# Shaping an antibody interface around a STAS/SEC14 domain protein

A surface that mixes charged side chains, exposed backbone and hydrophobic helices poses a chemical problem: a binder must cover the nonpolar parts while supplying partners for the polar groups it buries. Here the surface belongs to a STAS/SEC14 domain-containing protein from Geomonas, and the binder is an antibody Fv.

Target sequence: MSITTFCTTDLTVKRLEGTVICEDVLQELGLFYQGVPTKDVIWIVPQGALLQLNGGDLRRIADFVKGIVQGREEGKTAIVAESTLEFGFGRILNNLGEAKGIPVSTKTFRSIPEALEWLGRAALPVELNNEQGTLAGEVGASPISAAR

Starting design: VH: QVQLQQSDAELVKPGASVKISCKASGYTYTNYVIHWVKQKPEQGLEWIGYIYVGRGTTKYNEKFKGKATLTADKSSSTAYMQLNSLTSEDSAVYFCKMGQVAYWGQGTTLTVSS VL: DIVMTQSQKFMSTSLGNRVSVTCKASQNVEFLLAWFQQKPGQSPKTLIYSASTRHSGVPDRFTGSGSGTDFTLTINNVQSEDLAEYFCQQGWELPYTFGGGTKLEIK

Nothing here is measured: the structures are computed, and changes in binding reflect how a prediction model rates each variant's interface. Antibody residues are marked heavy or light and numbered sequentially along each chain; unmarked residues belong to the target. Each round is compared with the baseline, the best design so far.

## Heavy CDR-H1 and CDR-H2

Round 1 makes heavy V33I/Y50L, replacing two side chains that pack against Gln52. The pair is predicted to impair binding severely. No reliable pose emerges; the surface cradling Gln52 may be sensitive to shape, though neither mutation can be blamed alone.

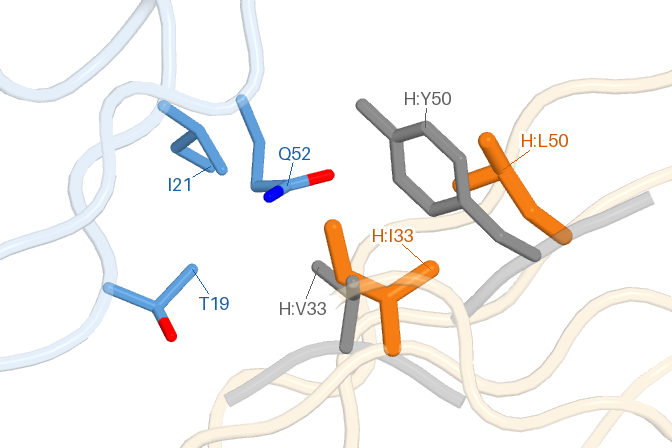
Heavy V33I/Y50L near target Thr19, Ile21 and Gln52, with old side chains gray, new ones orange and target residues blue. Here and below, any dashes link polar atoms that lie close in one sampled model; the description keeps to bonds found in a majority of the models.

Round 2 introduces heavy Y27L/Y29L. Heavy Tyr27 grazes Gly18 and Thr19, while heavy Tyr29 rests on Glu17 and Gly18. This is predicted to be very harmful. Heavy Leu27 has no steady contact, heavy Leu29 only brushes the loop, and the pose shifts, breaking the hydrogen bond from heavy His35 to Gln52. Flat rings may seat this loop better than branched chains.

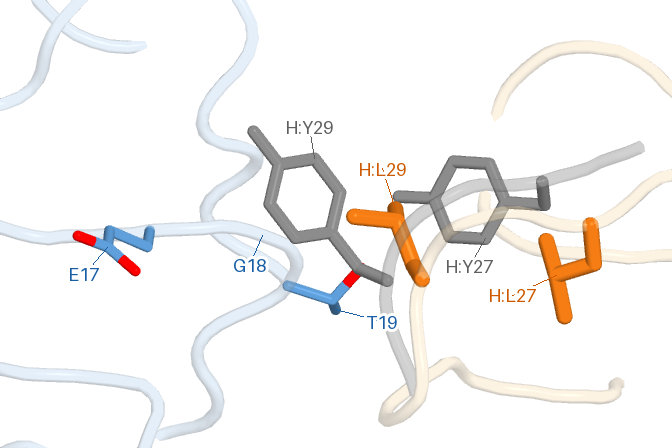
Heavy Y27L/Y29L beside target Glu17, Gly18 and Thr19.

Round 3 tests heavy Y50F/Y52I. Heavy Tyr50 lies against Gln52; heavy Tyr52 packs on Thr19, Ile21 and Asp24, and hydrogen-bonds to Asp24 and the Thr19 backbone. Binding is predicted to be greatly impaired, and the pose becomes uncertain. Removing two hydroxyls and a ring together leaves several possible causes.

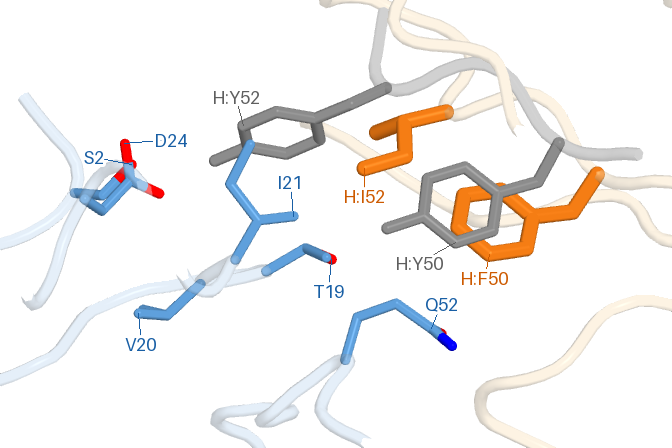
Heavy Y50F/Y52I with target Thr19, Ile21, Asp24 and Gln52.

Round 4 changes only the tyrosine that spans Thr19, Ile21 and Asp24, with heavy Y52D. The mutation is predicted to be very harmful and yields no dependable pose. Aspartate probably gives up the ring's packing while bringing negative charge toward Asp24.

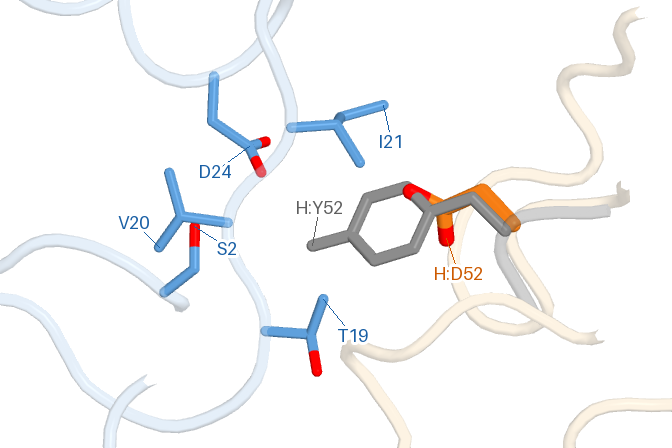
Heavy Y52D laid onto the baseline pose, near target Thr19, Ile21 and Asp24.

## Light CDR-L3 and heavy CDR-H1

In round 5, light G91K/Y96K replaces a glycine that skims Leu53 and Asn54 and a tyrosine that packs against and hydrogen-bonds to Asn54. A large loss of binding is predicted. The antibody cannot be placed with confidence, perhaps because two long, charged chains crowd a neutral loop.

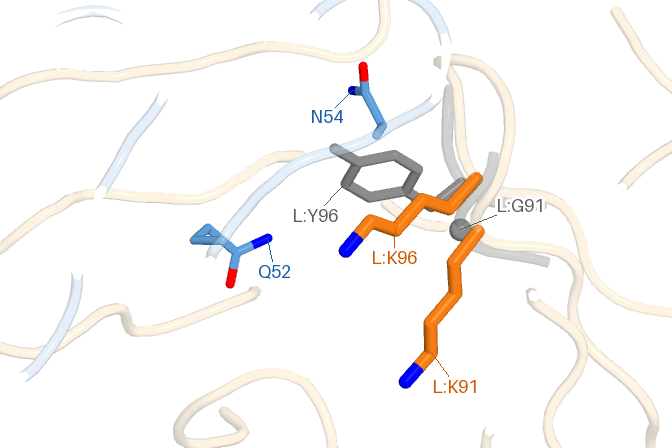
Light G91K/Y96K near target Gln52 and Asn54.

Round 6 makes heavy Y27I, at the tyrosine that lightly touches Gly18 and Thr19. It is predicted to impair binding severely, leaving no trustworthy pose. Such slight contacts do not explain the result; the ring may instead support the shape of CDR-H1, which would also fit round 2.

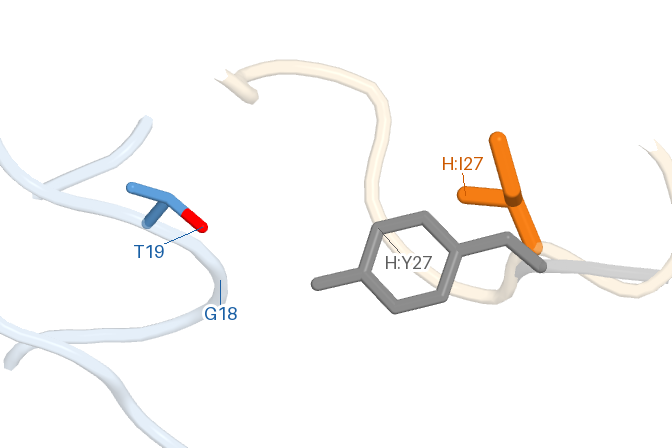
Heavy Y27I overlaid on the baseline pose, beside target Gly18 and Thr19.

## The helix carrying Leu85

Round 7 brings light S50P to a serine that packs on Leu85. The mutation is predicted to be helpful and joins the baseline. Proline keeps that contact, and neighboring light Tyr49 now packs on Leu85 too. A rigid, nonpolar ring plausibly suits the leucine better than a hydroxyl does, and may steady the turn.

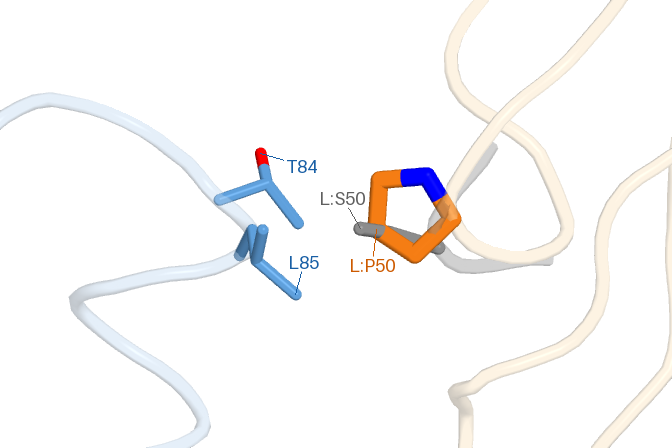
Light S50P beside target Thr84 and Leu85.

Round 8 makes light F31L, where phenylalanine covers Leu85, Gly88, Phe89 and Ile92. Predicted binding is badly impaired, with no convincing pose. Gly88 has no side chain and so leaves a hollow on the helix, which a broad ring probably fills better than leucine.

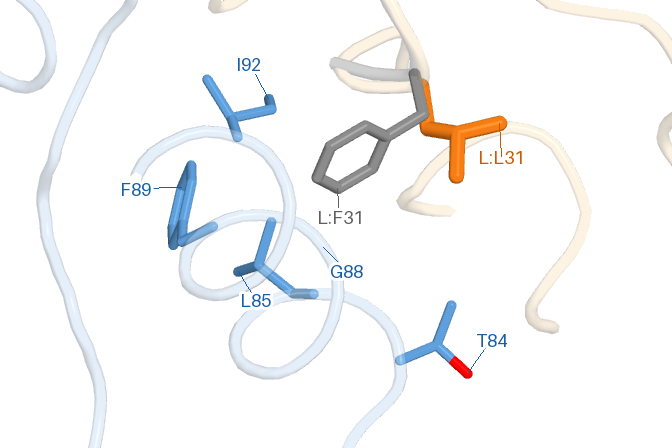
Light F31L laid onto the baseline pose, facing target Leu85, Gly88, Phe89 and Ile92.

## Around Gln52, Asn54 and Glu23

Round 9 combines heavy Y50R with light L94K. The tyrosine packs on Gln52, and the leucine just reaches Asn54. Together they are predicted to be very harmful. Heavy Arg50 leaves Gln52 and merely brushes Ile21 and Glu23, while light Lys94 stays marginal. Other contacts disappear, including the salt bridge from light Glu93 to Arg59. The added charges seem to find no partners that repay the lost packing.

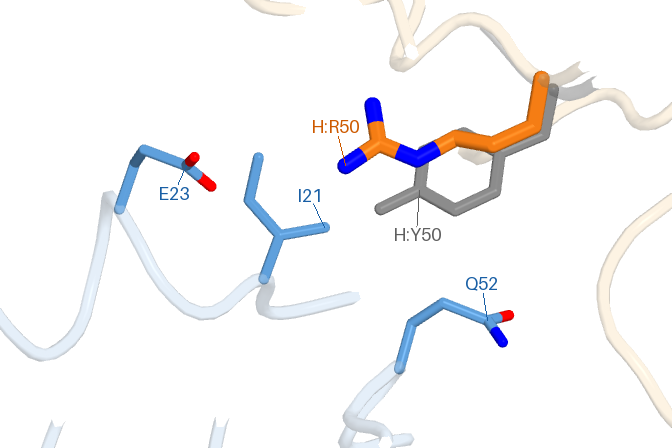
Heavy Y50R with target Ile21, Glu23 and Gln52.

Round 10 tries heavy K59R at a lysine that forms a salt bridge with Glu23 but lies near the like charge of Arg60. The exchange is predicted to be harmless, with no clear gain, and the baseline keeps lysine. Arginine bridges to both Glu23 and Asp57, yet remains near Arg60, and heavy Asn31 loses a hydrogen bond to the Thr19 backbone. These effects may cancel.

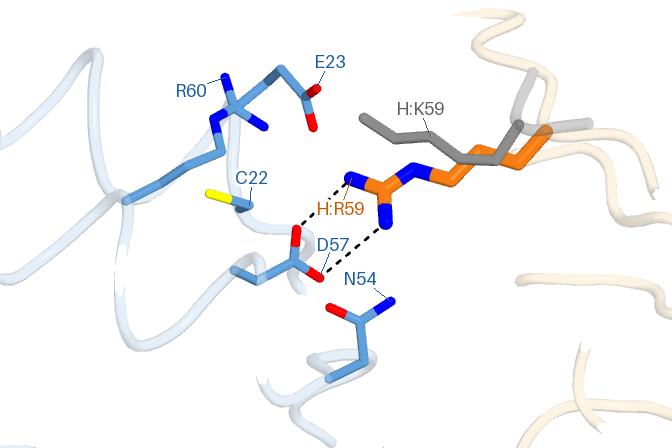
Heavy K59R among target Glu23, Asp57 and Arg60.

## Between Leu51 and Leu85

Round 11 pairs heavy Q100R with light Y49D. The glutamine grazes Leu51, Gln52 and Leu85; the framework tyrosine packs on Leu85. The pair is predicted to improve binding, and both mutations are carried forward. Heavy Arg100 hydrogen-bonds to the Leu51 backbone and packs on Leu85, whereas light Asp49 has no steady target contact and light Phe31 loses touch with Phe89. Arginine's long stem and polar tip plausibly serve both leucines, but neither mutation is tested alone.

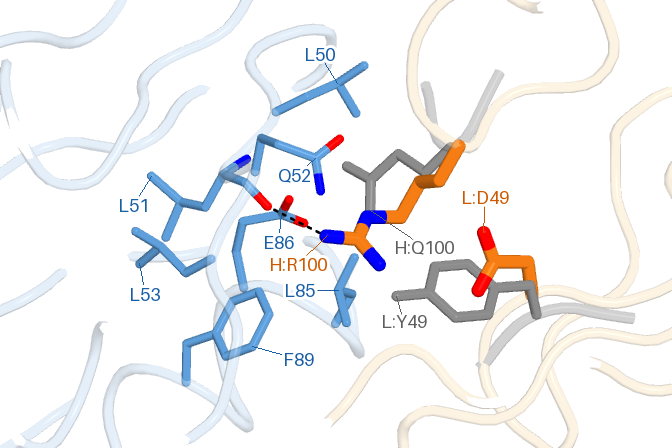
Heavy Q100R and light Y49D near target Leu51, Gln52, Leu85 and Phe89.

## Aromatic contacts across the site

Round 12 makes heavy Y29H and light L94V, altering the ring on Glu17 and Gly18 and the leucine at the edge of Asn54. The combination is predicted to be harmful. Histidine packs only on Gly18, valine still skims Asn54, and heavy Lys59 trades Glu23 for Asp57. The smaller ring may cover too little of the loop, although the valine could also contribute.

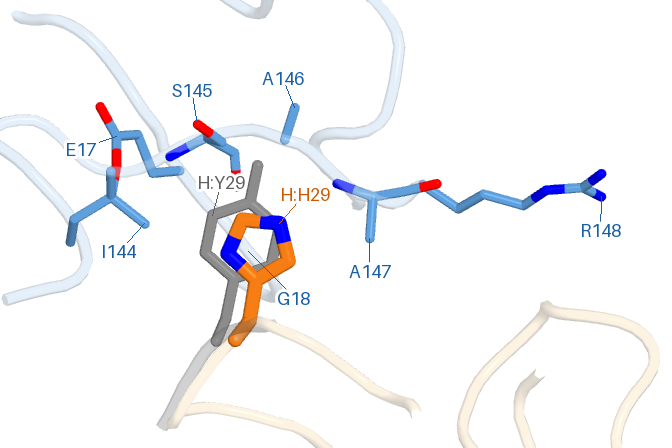
Heavy Y29H near target Glu17 and Gly18.

Round 13 introduces light W92Y. The tryptophan packs on Gly55, Leu58 and Ile92, and its backbone hydrogen-bonds to that of Gly55. This mutation is predicted to impair binding greatly. Tyrosine keeps the Gly55 contacts and adds a hydrogen bond to Arg59, and light Phe31 regains Phe89, but the packing on Leu58 and Ile92 at this position is lost. The indole's hydrophobic reach apparently outweighs those gains.

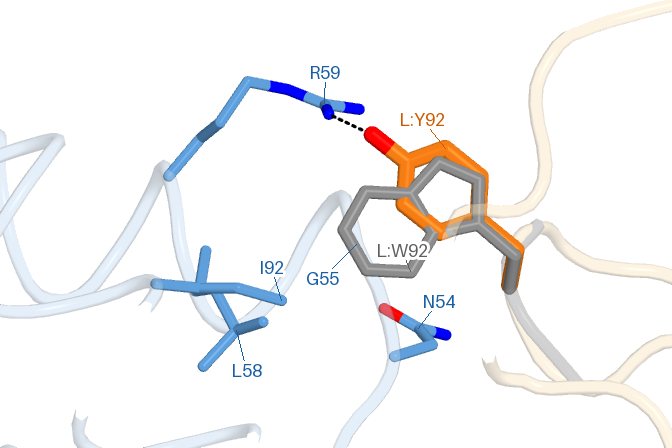
Light W92Y with target Gly55, Leu58, Arg59 and Ile92.

Round 14 uses heavy Y52F to remove just the hydroxyl from the tyrosine bonded to Asp24 and the Thr19 backbone. It is predicted to be harmful, though less so than the other variants at this position. Phenylalanine still packs on Thr19 and Ile21 but loses both hydrogen bonds and the Asp24 packing. Heavy Asn31 gains a bond to Ser2 while losing its backbone pairing with Thr19. Both ring and hydroxyl appear to matter.

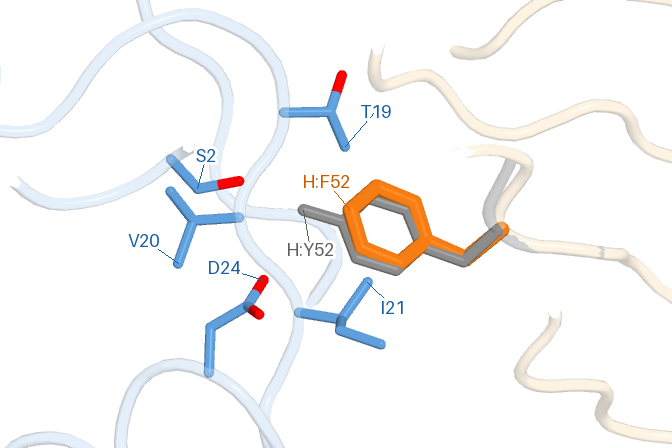
Heavy Y52F beside target Thr19, Ile21 and Asp24.

## What the target asks of a binder

The best design carries heavy Q100R and light Y49D/S50P. Its interface is modelled with confidence, and it is predicted to bind far better than the starting design.

Final design: VH: QVQLQQSDAELVKPGASVKISCKASGYTYTNYVIHWVKQKPEQGLEWIGYIYVGRGTTKYNEKFKGKATLTADKSSSTAYMQLNSLTSEDSAVYFCKMGRVAYWGQGTTLTVSS VL: DIVMTQSQKFMSTSLGNRVSVTCKASQNVEFLLAWFQQKPGQSPKTLIDPASTRHSGVPDRFTGSGSGTDFTLTINNVQSEDLAEYFCQQGWELPYTFGGGTKLEIK

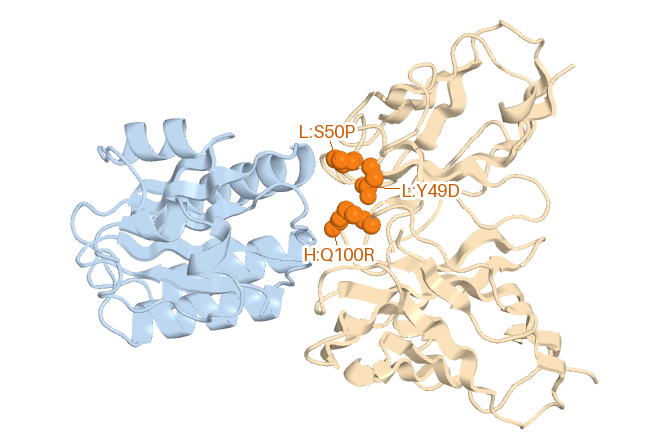
The whole final complex, with the target pale blue, the binder pale orange and the side chains that differ from the start as orange spheres.

The predictions favor broad aromatics on the hydrophobic helices: light Phe31 over Leu85, Gly88 and Ile92, and light Trp92 across Gly55, Leu58 and Ile92. Around Leu85 they favor light Pro50 and, in combination with light Asp49, heavy Arg100 reaching the Leu51 backbone.

On the polar side they favor tyrosine at heavy 52, for both packing and hydrogen bonding, and at heavy 27, possibly for loop support. Tyrosines at heavy 29, heavy 50 and light 96 also look worth keeping, though they are changed only in pairs. Heavy 59 accepts either lysine or arginine opposite Glu23. The unmutated heavy Asn31, heavy His35, heavy Arg55 and light Glu93 supply modelled partners for Thr19, Gln52, Asp24 and Arg59, respectively.

The predictions argue against shrinking these rings, placing an acid near Asp24, crowding Gln52 and Asn54 with unpaired positive charges, or trading hydrophobic coverage for an extra hydrogen bond.